The target is a bacterial nuclear transport factor 2 family protein, possibly a single domain of it.

Target sequence: MKLEKEDDSFVEKVQWLVDRALISELLFSFARALDTKDVVGYIDNYTQDAILELPDPASKSGAAITIHRNEMEDFLRKGLITGYTATHHISTNHQIVITDDTASSRAYLQAVHVKTNPLDHWDAGGWYDCKHIRTPEGWKFTHVKLTAVWITGEPGSIKPA

Starting minibinder: MKTELEKFLEKAAGMSSKELAMNFPGVMWEFLALRQGHDPKDKNRTYIITEESFDALYDELQKARAKQ

Modelled complex:
Amino acid sequence: MKLEKEDDSFVEKVQWLVDRALISELLFSFARALDTKDVVGYIDNYTQDAILELPDPASKSGAAITIHRNEMEDFLRKGLITGYTATHHISTNHQIVITDDTASSRAYLQAVHVKTNPLDHWDAGGWYDCKHIRTPEGWKFTHVKLTAVWITGEPGSIKPA
Amino acid sequence: MKTELEKFLEKAAGMSSKELAMNFPGVMWEFLALRQGHDPKDKNRTYIITEESFDALYDELQKARAKQ
Repeated sequence: MKLEKEDDSFVEKVQWLVDRALISELLFSFARALDTKDVVGYIDNYTQDAILELPDPASKSGAAITIHRNEMEDFLRKGLITGYTATHHISTNHQIVITDDTASSRAYLQAVHVKTNPLDHWDAGGWYDCKHIRTPEGWKFTHVKLTAVWITGEPGSIKPA
Repeated sequence: MKTELEKFLEKAAGMSSKELAMNFPGVMWEFLALRQGHDPKDKNRTYIITEESFDALYDELQKARAKQ
């Protein structure tokens, strides 16, 4: 009885370590997909009904605007494919809480954007708050929310539609 | 006799919320710079983004949209 309980506890601890490592890898894959401009890989990290929340500068307190999975390709091509020479989305400080087949996480983000002309950069820092679900294909995002905290450098002028 | 901030707010007021969100880094940078009397082309600055930053932008956008 004691050995069975210790064996079950050990299996649970190992499963937690494996799941934590896999969720952390998902957060790294998210960041790598942005830097390699891998639109398909980025979207494949999400479930069909998943959402991305971005701060809305036109809403009080920056209440979020929602990007649904079927809108992500257009969003990424307009933002991700913007003519940067290089980007580095650095994901660190992963906080992960796992409950059965679901999880929540926070990942700190520091992103460097190297412009093409002039050759300089702008940077931003903040974090993503995420929710995850275990699927037959692995852990995936169901929800990603960006919180921006600081910005340095000049990102470029806005243009109306 | 429009200030640079007024010109920025007129541009932003003509954009939808989705367009503003997709241009979020540029929108917040330019607003925060102009609000403080800084040149938005001065790359040697860092701005903190807070709820007050968003509230200030929201208030100015509402005023500018009301004039359109």

All structures and binding effects described here are computed predictions, and none comes from a laboratory test.

The first step, E19Q in the binder's second helix, is predicted to be neutral. Both side chains rest against the target's last residue, A161, so the negative charge appears to matter little. The starting design remains the current lead.

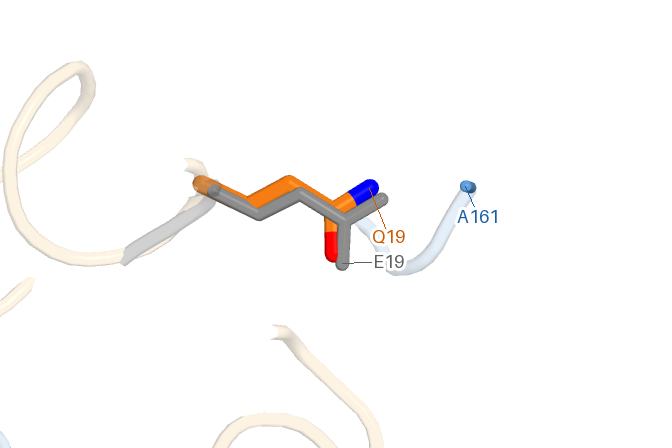
E19Q beside target A161, with the old side chain in gray, the new one in orange and target residues in blue. In every panel, a dashed line is a polar contact in that particular model; the text follows the consensus of the predictions, so the two can differ.

R65Q, late in the binder's third helix, is predicted to destabilize the complex severely. No reliable binding position emerges for the variant. R65 only grazes target A58, so its contacts do not explain the loss. The arginine stays.

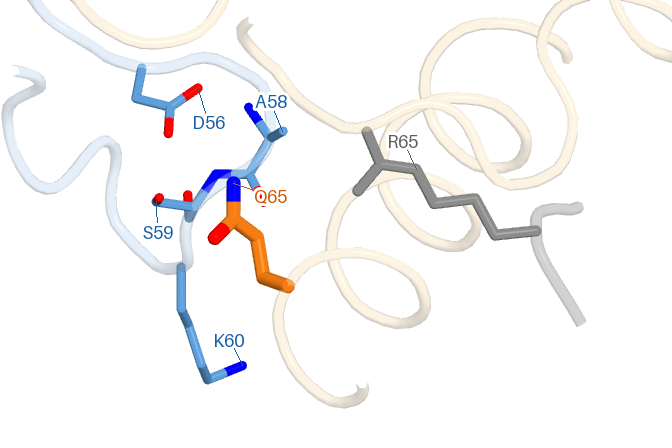
R65Q overlaid on the earlier pose, near target D56, A58, S59 and K60.

With L57H/R65I, also in the third helix, the modelled interface deteriorates sharply. Binder L57 normally makes a nonpolar contact with target P57, which a more polar histidine may suit poorly. However, replacing R65 was already damaging alone, so the uncertain placement of this variant cannot be blamed on histidine. Neither substitution is kept.

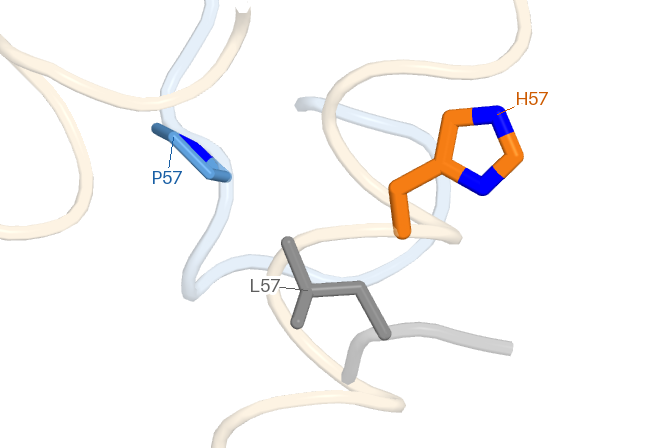
L57H overlaid on the earlier pose, next to target P57.

K43L, in the loop before the binder's strand, is expected to hurt considerably. The lysine forms a salt bridge with target D120, whereas leucine lies against target G153 and E154. Binder R45 also loses its backbone hydrogen bond to G153. The new contacts seem a poor exchange for these polar links, and K43 is retained.

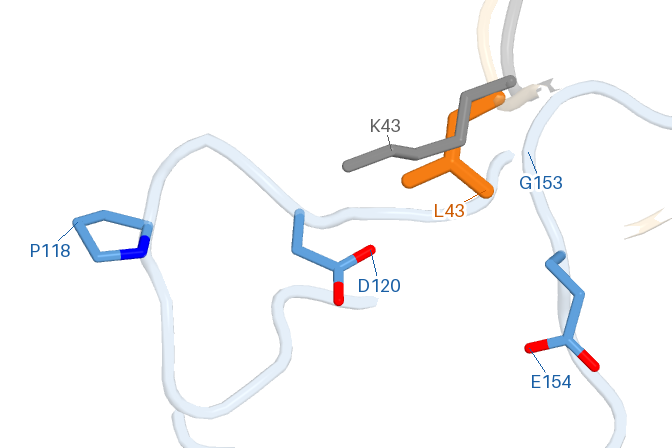
K43L among target P118, D120, G153 and E154.

Predicted binding is greatly reduced by A12R/Y58M, and the pair is dropped. Binder A12, in the first helix, has only marginal contact with target I158, while Y58, in the third, covers the target loop at A58, S59 and K60. Losing that broad ring or adding a bulky charge could explain why the variant has no dependable pose.

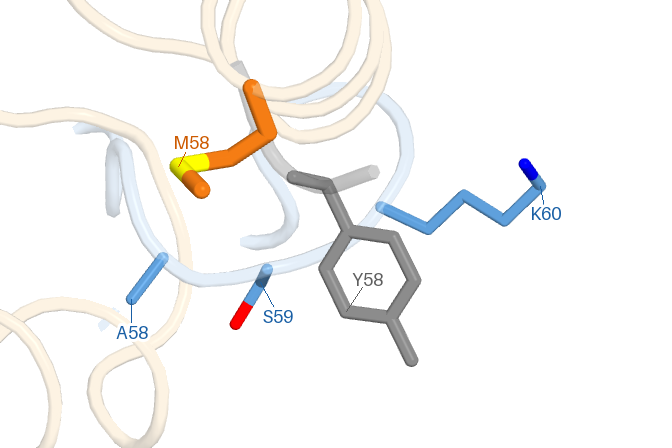
Y58M overlaid on the earlier pose, against target A58, S59 and K60.

The loop substitution K41R is predicted to be strongly deleterious and is discarded. It preserves the positive charge, and binder K41 merely brushes target E154, yet the complex can no longer be placed with confidence. The contacts offer no clear reason.

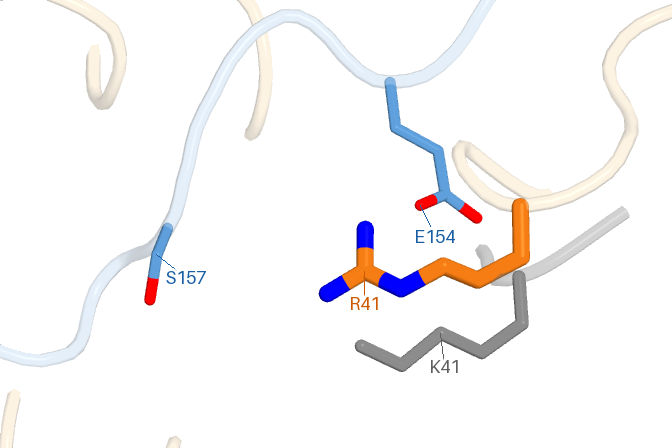
K41R near target E154 and S157.

The modelled interface improves with W29Y, in the binder's second helix. Tyrosine keeps the tryptophan's contacts with target I151, G153, E154 and P155, giving up T152. Elsewhere, binder K41 gains a hydrogen bond to target S157, and binder M22 loses touch with target K78. The smaller ring may let the target's C-terminal tail settle more comfortably. This variant becomes the current lead.

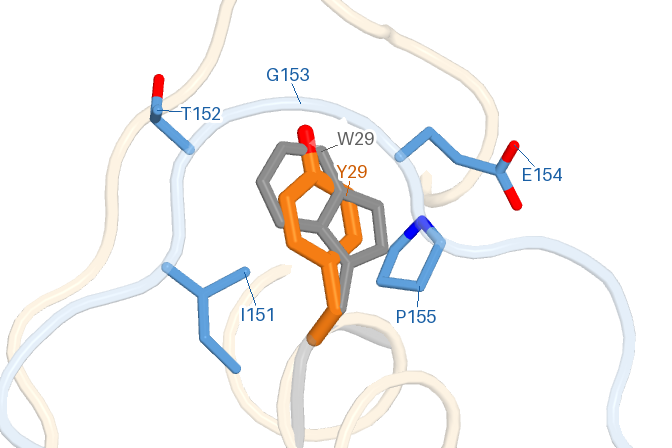
W29Y against target I151, T152, G153, E154 and P155.

A21L/F24Y enlarges two residues of the second helix and is predicted to destabilize the complex badly. Binder A21 sits by target I65, and F24 fits against target P55, P57 and A148. Extra bulk or a buried hydroxyl could disturb this nonpolar patch, but with no trustworthy structure the two effects cannot be separated. Both are set aside.

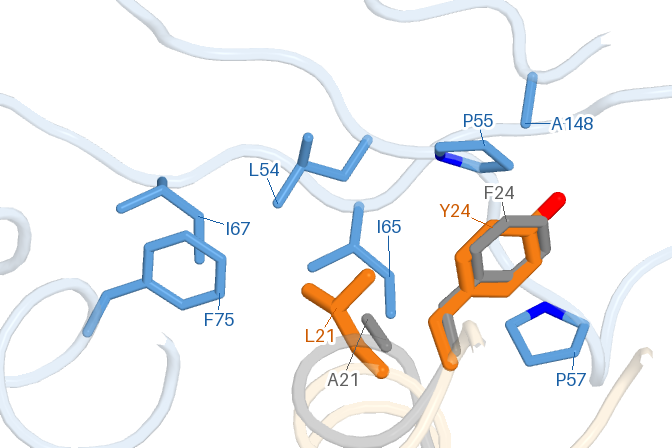
A21L/F24Y with target L54, P55, P57, I65, I67, F75 and A148.

N23I/T46I is expected to hurt. In the second helix, binder N23 contacts target I158 and hydrogen bonds to the K159 backbone, while isoleucine hardly reaches I158. On the binder's strand, I46 touches target W150 and T152 but cannot make threonine's hydrogen bond to T152. Binder E19 and K41 also lose their hydrogen bonds to the target's tail. Despite some new contacts, the polar losses probably dominate, and the current lead stands.

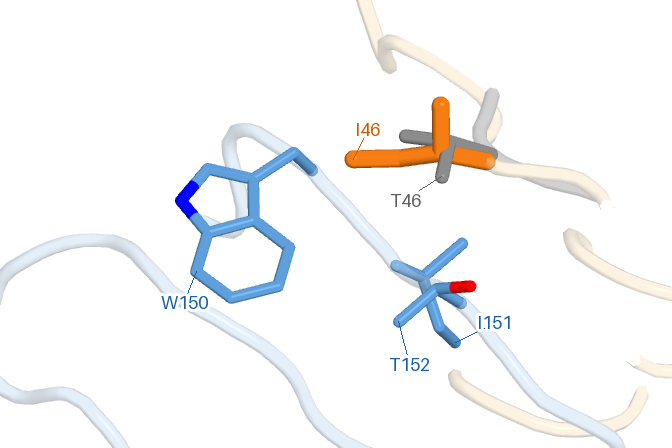
T46I beside target W150, I151 and T152.

K18Y/P25A, both in the second helix, is predicted to be beneficial and is carried forward. Binder K18 touched target I65 and formed a salt bridge with E71. Tyrosine instead lies against target I67 and F75 and hydrogen bonds to D74 and the F75 backbone, using both its ring and its polar group. Binder A25 keeps proline's contacts with target W122 and P155 and may favor a more regular helix. Binder M22 also gains contact with target K78 and G79. Either substitution, or both, could account for the gain.

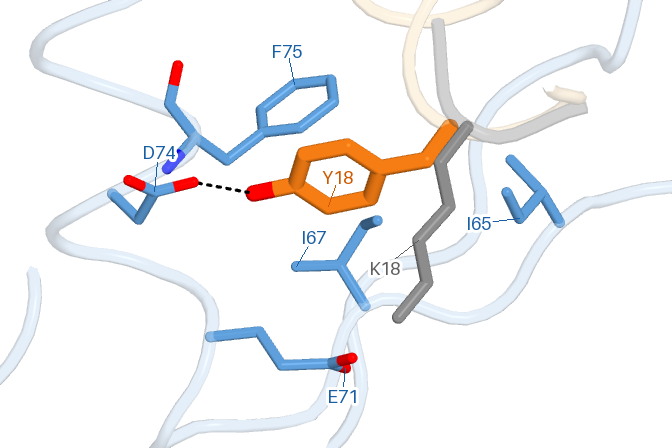
K18Y among target I65, I67, E71, D74 and F75.

Predicted binding falls steeply with Y58D, so the tyrosine stays. In the current lead its ring lies along target S59 and K60, and the aspartate variant finds no convincing pose. Even with a target lysine nearby, a short acid seems unable to replace a broad aromatic surface, consistent with the earlier variant containing Y58M.

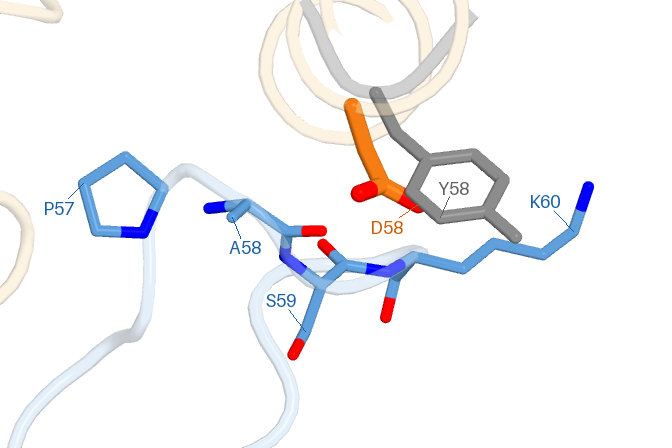
Y58D overlaid on the earlier pose, beside target P57, A58, S59 and K60.

K41V is predicted to be deleterious and is not adopted. Valine cannot make the lysine's hydrogen bond to target S157 and only skims E154. That lost bond may contribute, though arginine also fared poorly here before the bond appeared, so it is unlikely to be the whole explanation.

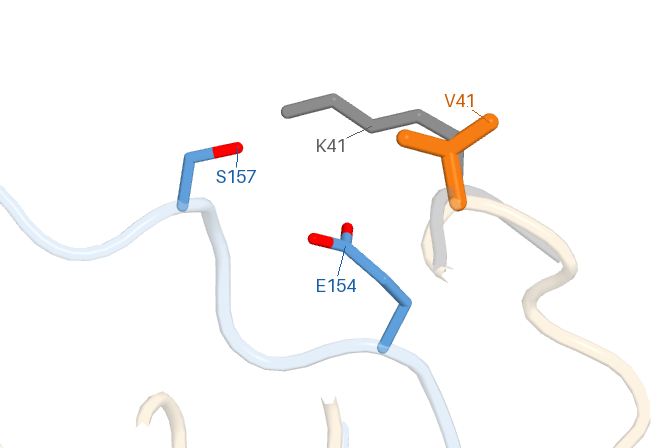
K41V near target E154 and S157.

Under K41S/F54Q, the modelled interface deteriorates. Serine likewise loses the bond to target S157. Binder F54, in the third helix, spans target P55, P57, S61 and G62, whereas glutamine keeps just a faint contact with S61. Binder S17 and N23 also lose hydrogen bonds to the target. Both substitutions plausibly contribute, and neither is retained.

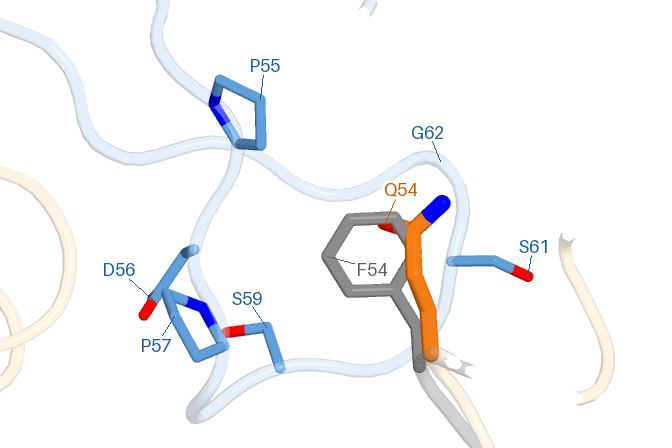
F54Q with target P55, D56, P57, S59, S61 and G62.

S17E/F24L, in the second helix, is expected to hurt a great deal. In the current lead, S17 hydrogen bonds to target D56 and F24 occupies the patch at target P55, P57 and A148. The variant binds in a different pose, with both new residues against target F10. An acid facing D56, a smaller side chain at 24, or both may make the original site unattractive. The pair is rejected.

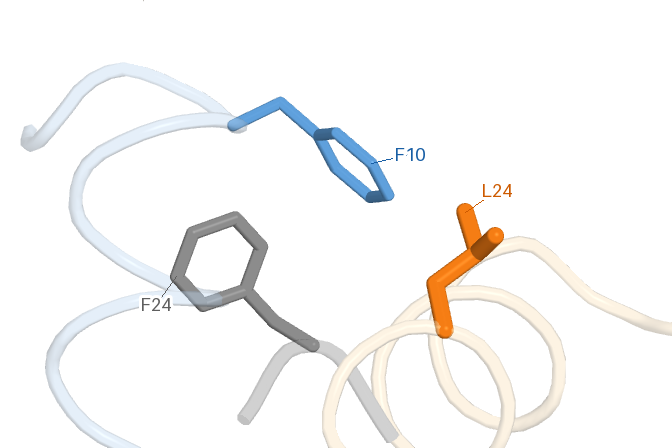
F24L by target F10, with the old binder overlaid on the new pose.

A21T/M22L, in the same helix, is predicted to stabilize the complex and gives a new current lead. Binder A21 had only light contacts, while threonine sits firmly against target L54, I65 and F75. Binder L22 keeps methionine's contacts with target F75 and K78 but not G79. Binder I49 also regains contact with target A148, and binder E51 hydrogen bonds to target S61. Threonine may fill spare room without crowding it, although its effect is not isolated from leucine's.

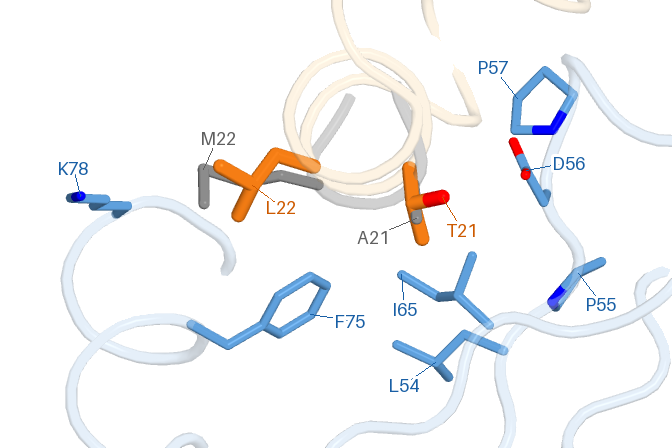
A21T/M22L against target L54, P55, D56, P57, I65, F75 and K78.

Predicted binding is essentially unchanged by G26E/V27I, further along that helix. Glutamate reaches target P155 and I158, which glycine scarcely met, and isoleucine keeps valine's contacts with target P57 and I158. Binder E19 loses its hydrogen bond to target A161, so gains and losses may cancel. The current lead is kept.

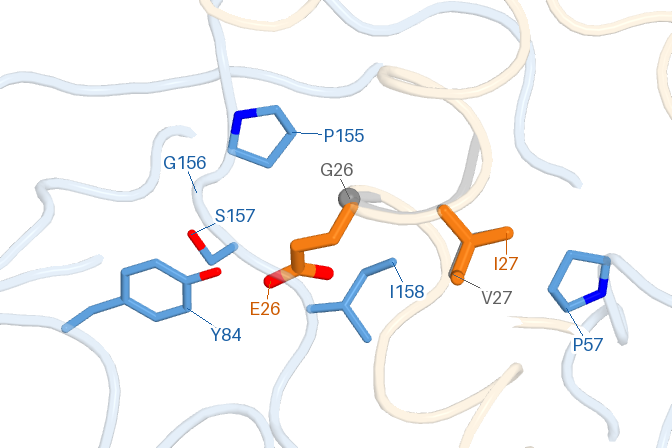
G26E/V27I with target P57, Y84, P155, G156, S157 and I158.

With L20I/Y47M, the modelled interface deteriorates greatly. In the second helix, I20 still touches target P57 but loses leucine's contact with A58. On the strand, M47 preserves the backbone pairing with target I151, yet the neighboring bond from binder R45 to target G153 disappears. These modest changes only partly explain so large a drop, and both substitutions are abandoned.

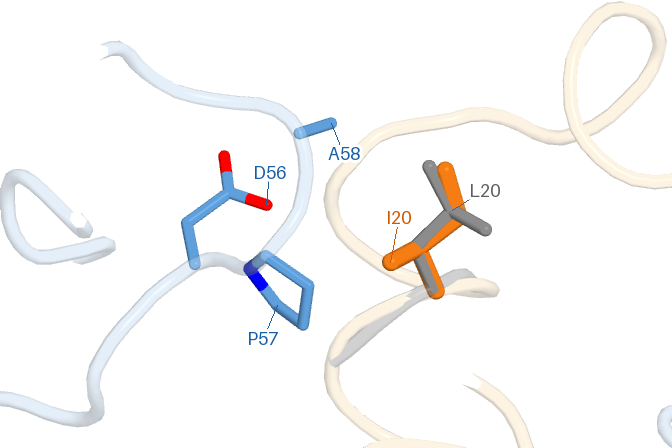
L20I beside target D56, P57 and A58.

T46D is predicted to be highly deleterious, leaving the binder's position unresolved. Threonine both nestles against target T152 and hydrogen bonds to it, and its branched shape suits a strand. Aspartate is charged and a poor strand former, while the isoleucine tried earlier lacked the hydroxyl. The position seems to need both features, and T46 stays.

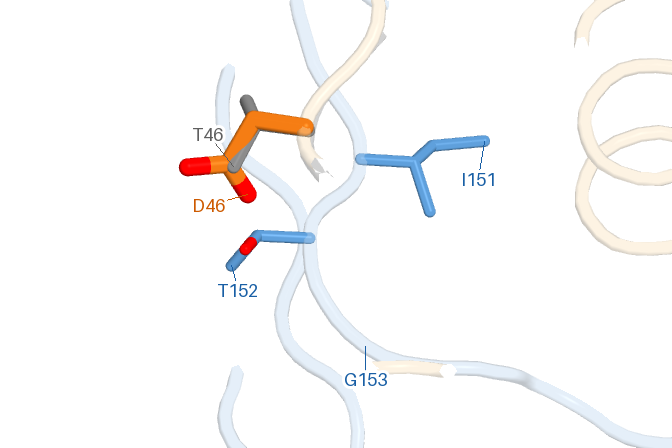
T46D overlaid on the earlier pose, alongside target I151, T152 and G153.

A25N/I49V is predicted to destabilize the complex heavily and is not kept. Binder A25, in the second helix, sits against target W122 and P155, where a polar amide may fit poorly. Binder I49 pairs its backbone with target V149 and contacts A148 and I151, which the shorter valine might cover less well. The variant has no reliable pose to distinguish these possibilities.

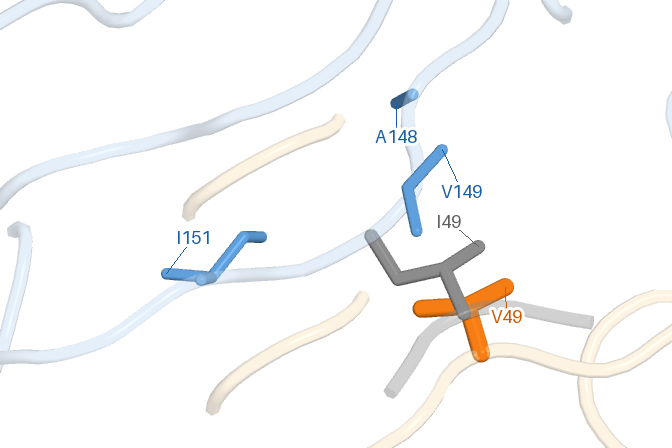
I49V overlaid on the earlier pose, against target A148, V149 and I151.

The best design overall carries K18Y/A21T/M22L/P25A/W29Y, all in the second helix. Its predicted binding is greatly improved over the start, and its interface is modelled with confidence.

Final sequence: MKTELEKFLEKAAGMSSYELTLNFAGVMYEFLALRQGHDPKDKNRTYIITEESFDALYDELQKARAKQ

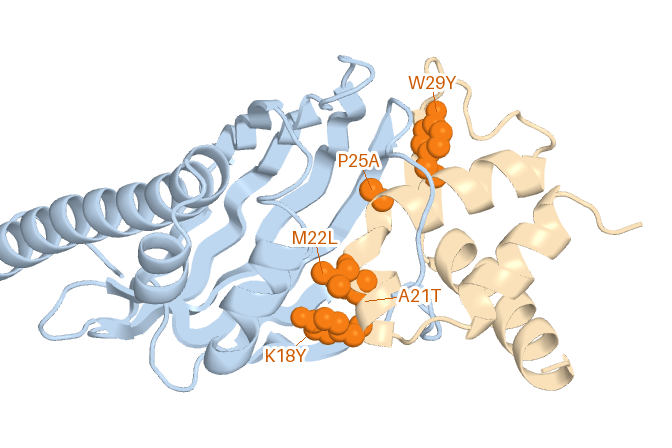
The final complex, with the target in pale blue, the binder in pale orange and side chains that differ from the start as orange spheres.

The predictions favor a binder whose second helix presents closely fitted, largely nonpolar side chains. Binder Y18, T21 and L22 cover the target surface around I65 and F75, with Y18 also hydrogen bonding to D74. A small residue at binder position 25 meets target W122 and P155, and tyrosine is preferred to tryptophan at 29. Target P57 is surrounded by binder L20, F24, V27, F54 and L57, while binder Y58 supplies a ring along the same loop. Target I158 is held by binder F8, K11, M15, N23 and V27.

Polar links complete the modelled interface. Binder R45, Y47 and I49 pair through their backbones with the target segment V149 to G153, supported by the hydroxyl of T46. Binder K43 provides a positive charge for target D120, binder S17 bonds to target D56, and binder E51 and D55 bond to target S61.

The predictions argue against removing the K43 salt bridge or placing an acid at binder position 46 or 58. Replacing F24 or F54 also looks risky, though this was tried only in pairs. Binder K41 and R65 are best left alone despite their sparse contacts, while positions 19, 26 and 27 tolerate the substitutions tried.